The target is a DUF1722 domain-containing protein from Liquorilactobacillus capillatus, or possibly one domain of it.

Target sequence: MNKYWVMARSQSIYEKIKKIATSGQSENEKERTYRSLLAEATQMTPTIVTLRNTYQHVWGYYKKKATMAEKEFYLEELAQLSLKKDRLGPFLAHLAVKYQVQYLLRSRLITDYLTIVDSSTNYFN

Starting minibinder sequence: QKLTISELAIIYTPLLSKEFEEQTGKELSDLSDSEFYEVADKYFKRVLGNRITPSERNSLIFNVYVLVKFA

All structures and binding changes here are computed by a structure prediction model rather than measured.

## Candidate 1: position 31

With aspartate in place of Leu31, in a binder loop, predicted affinity falls sharply. Leucine only grazes the target's Arg106, whereas aspartate hydrogen-bonds to the target's Met1 backbone and makes a backbone link to Arg106. Elsewhere, binder Glu35 loses its salt bridge to Arg106, and binder Val66 and Ala71 lose contacts. The new bonds may come at the cost of a poorer overall fit. The starting design remains the incumbent.

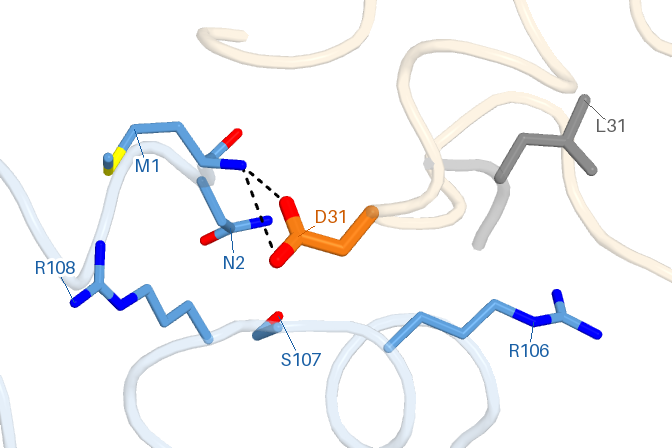
Aspartate (orange) in place of Leu31 (gray, old binder overlaid on the new pose), with target residues including Met1 and Arg106 in blue. Only one of the repeated predictions is pictured each time, with dashes for its possible hydrogen bonds; some don't hold up in repeat predictions, and the text doesn't count them.

## Candidate 2: position 33

Arginine in place of Asp33, in the binder's second helix, is predicted to diminish binding greatly. The aspartate rests against the target's Phe124, but the variant cannot be placed reliably. A longer side chain of opposite charge may be disruptive here, though no contacts are available to confirm it.

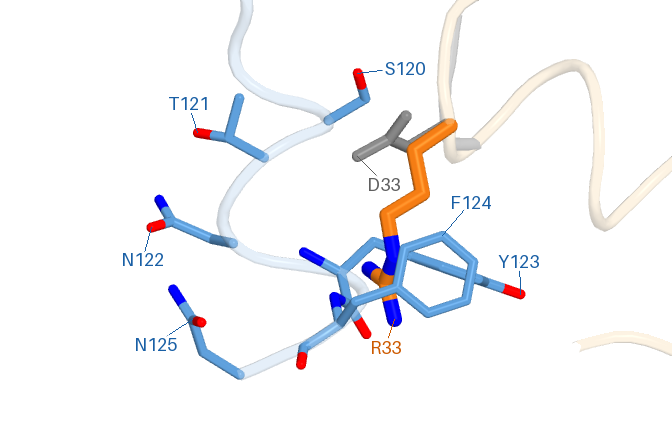
Arginine in place of Asp33, overlaid on the earlier pose near target Tyr123 and Phe124.

## Candidate 3: positions 32, 35, 37 and 62

This candidate has proline in place of loop residue Ser32, aspartate in place of Glu35 and phenylalanine in place of Tyr37 in the second helix, and leucine in place of Phe62 in the third. It scores far below the incumbent.

Proline leans on the target's Arg106, but the shorter Asp35 loses the salt bridge to it. Binder residue 37 moves from the target's Tyr123 to Phe124. Leu62 keeps the target's Glu31 and Tyr34 but gives up Lys30 and Phe124. Reduced reach at 35 and 62 is a plausible cause, although no change is isolated.

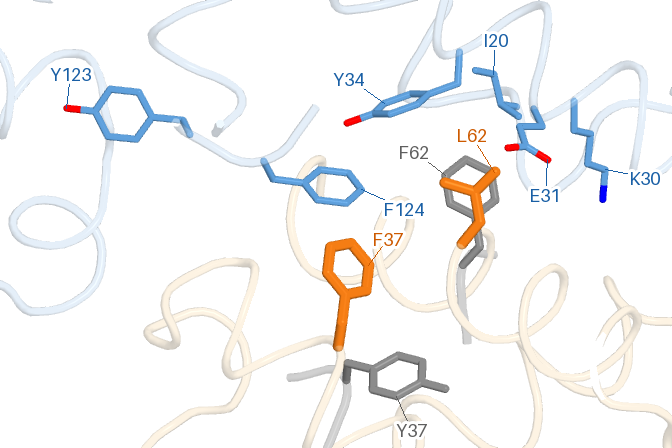
Leucine in place of Phe62 and phenylalanine in place of Tyr37, with target Lys30, Glu31, Tyr34, Tyr123 and Phe124.

## Candidate 4: position 31

Arginine in place of the loop's Leu31 leaves predicted affinity about level, and the incumbent stays. It sets a positive charge near the target's Arg106, and binder Glu35 again loses its salt bridge. Since that bridge disappears here at little cost, its loss alone probably does not explain the aspartate result at this position.

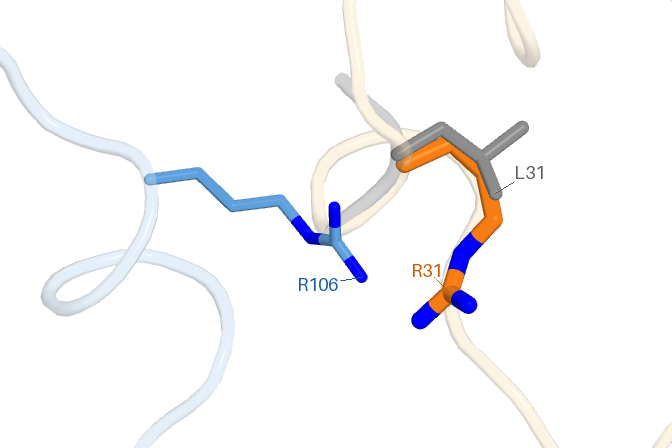
Arginine in place of Leu31, beside target Arg106.

## Candidate 5: position 65

A candidate with lysine in place of Tyr65, in the third helix, underperforms badly in silico. The tyrosine ring lies against the target's Phe124, while the lysine variant has no dependable binding position. A flexible, charged chain is probably a poor substitute for an aromatic surface here.

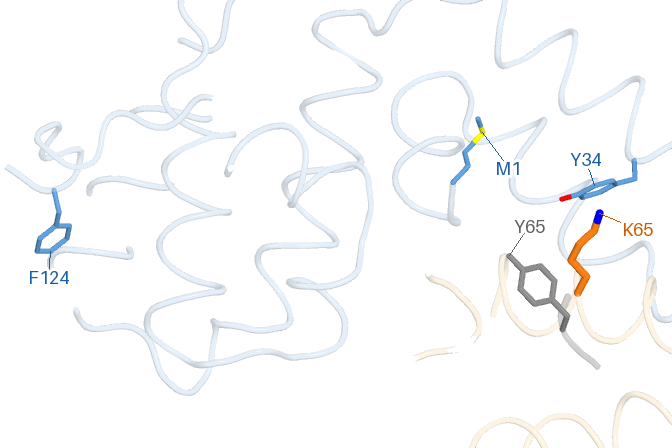
Lysine in place of Tyr65, with target Met1, Tyr34 and Phe124.

## Candidate 6: position 62

Tyrosine in place of Phe62, in the third helix, is far inferior by the score. Phenylalanine nestles among the target's Lys30, Glu31, Tyr34 and Phe124, and adding just a hydroxyl leaves the modelled complex uncertain. The site may lack room or a hydrogen-bond partner for that group.

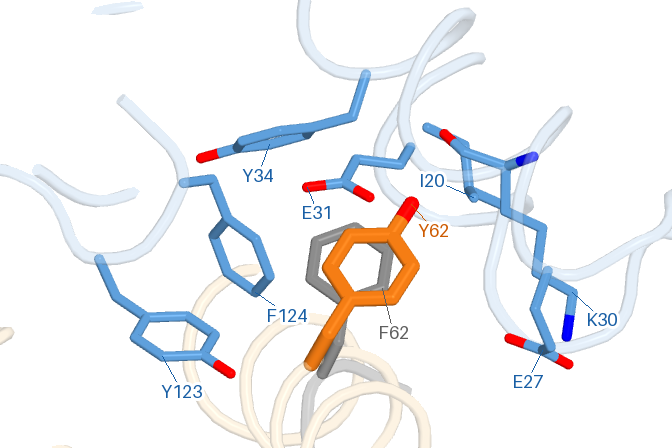
Tyrosine in place of Phe62, with target Lys30, Glu31, Tyr34 and Phe124.

## Candidate 7: position 62

Predicted affinity falls steeply with lysine in place of Phe62. Lysine could in principle pair with the target's Glu31, but no trustworthy arrangement emerges. Together with the tyrosine result, this suggests that the site favors a nonpolar ring despite its charged neighbors.

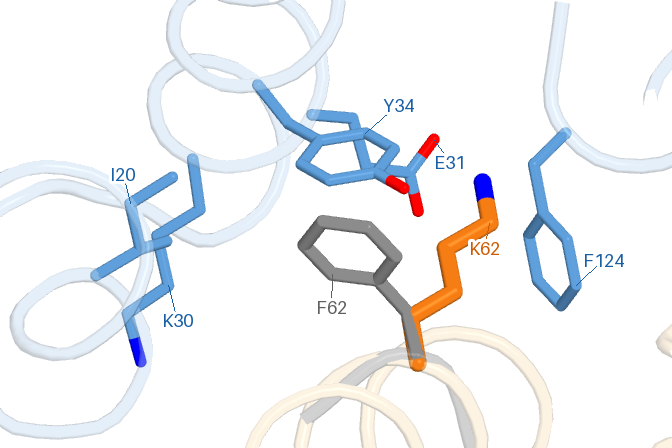
Lysine in place of Phe62, overlaid on the earlier pose near target Lys30, Glu31 and Tyr34.

## Candidate 8: position 67

Lysine in place of Leu67, in the third helix, scores below the incumbent. Both side chains touch the target's Ala21, so the contacts do not explain the drop. Alanine's methyl group offers nothing to a charge and may simply suit leucine better.

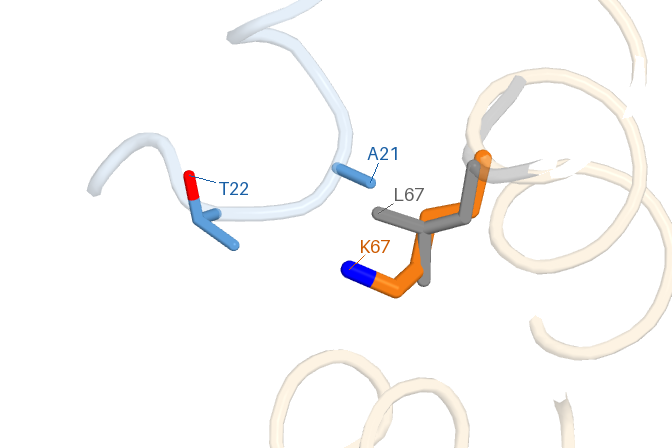
Lysine in place of Leu67, beside target Ala21 and Thr22.

## Candidate 9: position 70

With tryptophan in place of Phe70, at the end of the third helix, predicted affinity rises. Phenylalanine sits among the target's Asn2, Lys3, Tyr14, Ile17 and Tyr34, with a backbone hydrogen bond to Tyr14. Tryptophan keeps all of this, reaches the target's Val6 and Leu38, and hydrogen-bonds to Tyr34. Nearby, binder Val66 trades the target's Ile17 for Ala21.

The larger ring appears to fill a mostly hydrophobic pocket more completely while supplying a hydrogen-bond donor. This candidate becomes the incumbent.

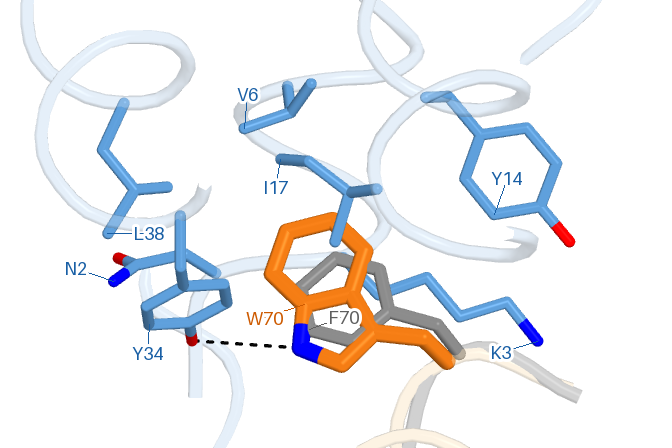
Tryptophan in place of Phe70, among target Val6, Tyr14, Ile17, Tyr34 and Leu38.

## Candidate 10: position 32

Asparagine in place of the loop's Ser32 scores about even with the incumbent and is not kept. Serine now rests against the target's Arg106, which asparagine only brushes, and binder Ile10 loses touch with the target's Thr22. Neither contact seems to contribute much.

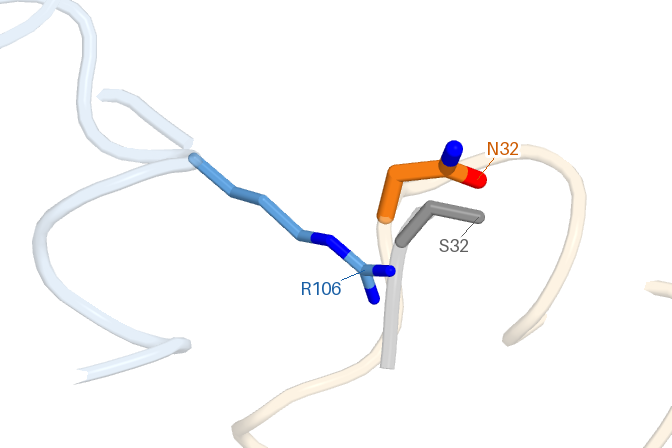
Asparagine in place of Ser32, beside target Arg106.

## Candidate 11: positions 29, 30, 66 and 69

Here the loop has lysine in place of Ser29 and phenylalanine in place of Asp30, while the third helix has isoleucine in place of Val66 and methionine in place of Lys69. The combination outperforms the incumbent in silico, and all four changes carry forward.

Binder Phe30 exchanges the target's Gln102 for the rings of Tyr61 and Tyr103, keeping a backbone hydrogen bond to Arg106. Ile66 adds the target's Ile17 and Tyr34 to valine's contacts with Lys18 and Ala21. In contrast, Lys29 loosens serine's contact with the target's Tyr103, and Met69 gives up the target's Met1 and a backbone bond to Tyr103, only skimming Lys3. Added hydrophobic contact at 30 and 66 could account for the gain, but the effects cannot be separated.

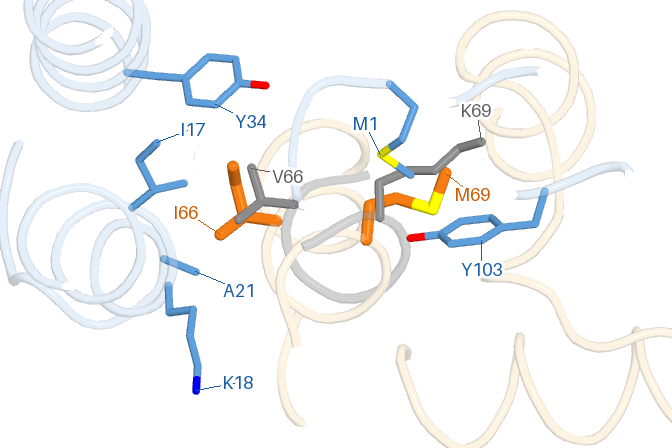
Isoleucine in place of Val66 and methionine in place of Lys69, with target Met1, Ile17, Lys18, Ala21, Tyr34 and Tyr103.

## Candidate 12: positions 59, 62, 63 and 65

The third helix receives glycine in place of Ser59, lysine in place of Phe62, aspartate in place of Asn63 and tryptophan in place of Tyr65. Together they are predicted to diminish binding severely.

Glycine all but loses the target's Glu27, and Lys62 leaves the target's Lys30, Glu31 and Tyr34 for Phe124. Where Asn63 hydrogen-bonds to both Glu27 and Lys30 of the target, aspartate forms a salt bridge with Lys30 but brings a like charge near Glu27. Trp65 reaches the target's Tyr123 and Phe124, while binder Ile66 slips off the target's Ile17 and Tyr34. Lys62, already costly alone, is a likely contributor.

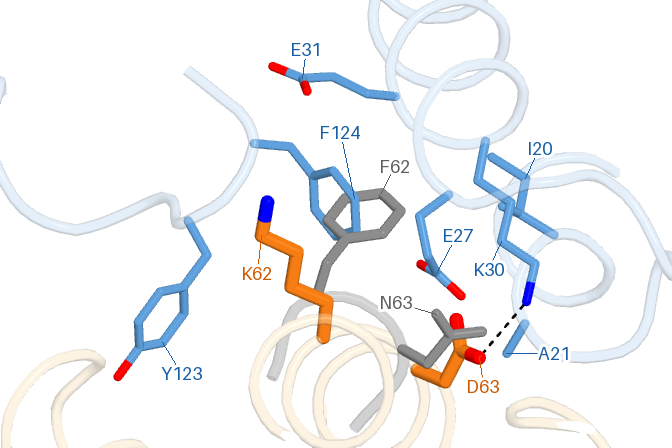
Aspartate in place of Asn63 and lysine in place of Phe62, with target Glu27, Lys30, Glu31 and Phe124.

## Candidate 13: position 65

Isoleucine in place of Tyr65 is inferior by the score. In the incumbent this third-helix tyrosine only lightly touches the target's Tyr34. Isoleucine makes no consistent contact, and binder Trp70 loses its hydrogen bond to Tyr34. The ring at 65 may help to hold that neighboring interaction in position, which hydrophobicity alone seems not to do.

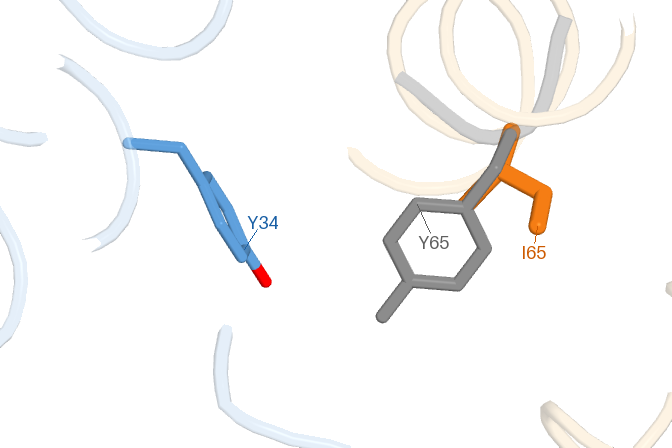
Isoleucine in place of Tyr65, near target Tyr34.

## Candidate 14: position 70

Restoring phenylalanine in place of Trp70 makes predicted affinity fall sharply. The smaller ring stays in the pocket but loses the target's Val6 and Leu38 and the hydrogen bond to Tyr34. This reversal supports the inference that tryptophan's extra reach and donor group suit the site.

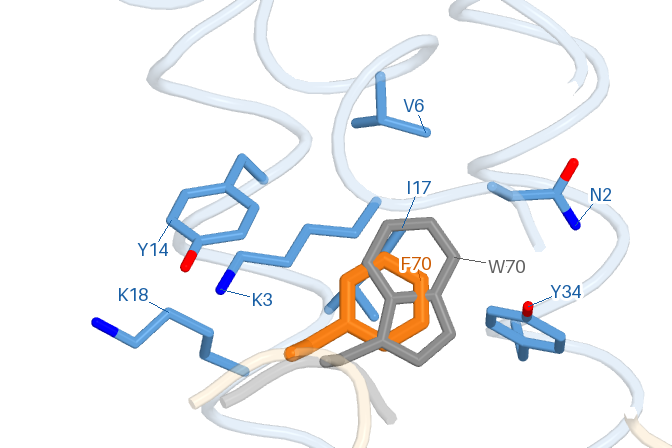
Phenylalanine in place of Trp70, among target Val6, Tyr14, Ile17 and Tyr34.

## Candidate 15: positions 5, 10, 62 and 66

The first helix takes proline in place of Ile5 and methionine in place of Ile10, and the third takes tyrosine in place of Phe62 and valine in place of Ile66. The candidate scores far below the incumbent.

In the incumbent, Ile5 meets the target's Glu27, Ile10 grazes its Thr22, and Phe62 and Ile66 flank its Tyr34. The variant has no reliable placement to compare. Proline can distort a helix and valine offers less surface, but Tyr62 alone has a similar effect and could suffice.

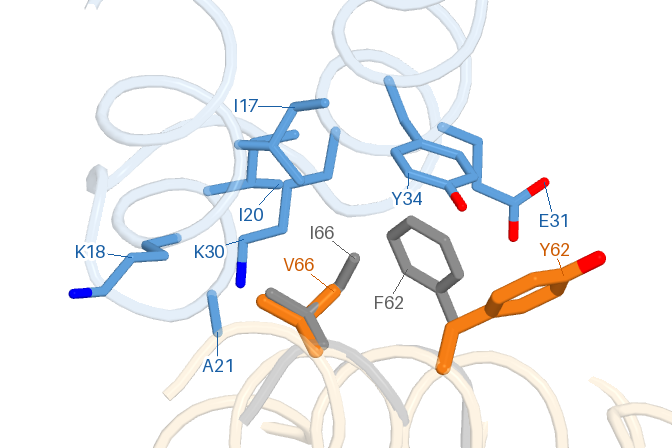
Tyrosine in place of Phe62 and valine in place of Ile66, overlaid on the earlier pose near target Ile17, Ala21, Lys30 and Tyr34.

## Candidate 16: position 30

Isoleucine in place of the loop's Phe30 is predicted to boost binding and is kept. It exchanges the target's Tyr61 for Gln102, retaining Tyr103 and the backbone hydrogen bond to Arg106. Binder Lys29 settles against the target's Tyr103 and binder Tyr65 now contacts and hydrogen-bonds to the target's Tyr34, although Ile66 loses the target's Lys18. A more compact hydrophobic side chain may let both the loop and the third helix seat better.

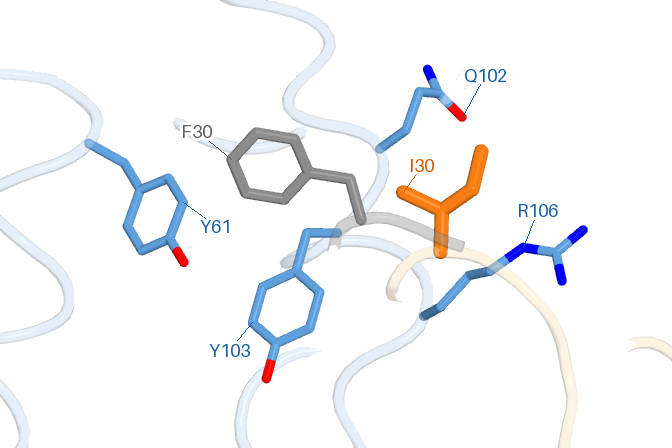
Isoleucine in place of Phe30, with target Tyr61, Gln102, Tyr103 and Arg106.

## Final design and target preferences

Candidate 16 is the best design overall, scoring far above the start with a confidently predicted interface. It carries Lys29, Ile30, Ile66, Met69 and Trp70.

Final sequence: QKLTISELAIIYTPLLSKEFEEQTGKELKILSDSEFYEVADKYFKRVLGNRITPSERNSLIFNVYILVMWA

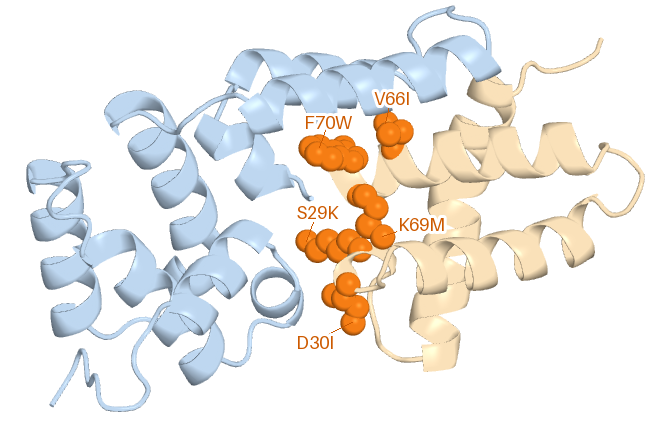
The final complex, with the target in pale blue, the binder in pale orange and side chains that differ from the start as orange spheres.

The predictions favor a third helix that presents large hydrophobic side chains around the target's Tyr34. They call for tryptophan at binder position 70, reaching the target's Val6 and Leu38, along with phenylalanine at 62, tyrosine at 65 and leucine at 67. Isoleucine at 66 fits this pattern, though it is never tested alone. In the loop, position 30 favors isoleucine over phenylalanine against the target's Gln102 and Tyr103.

Polar contacts complete the modelled interface. Binder Ser6 and Asn63 hydrogen-bond to the target's Lys30, Asn63 also to Glu27, and binder Glu35 pairs with the target's Arg106, though that bridge appears dispensable.

The predictions disfavor lysine at binder positions 62, 65 and 67, tyrosine at 62, isoleucine at 65, the smaller ring at 70, aspartate at 31 and arginine at 33.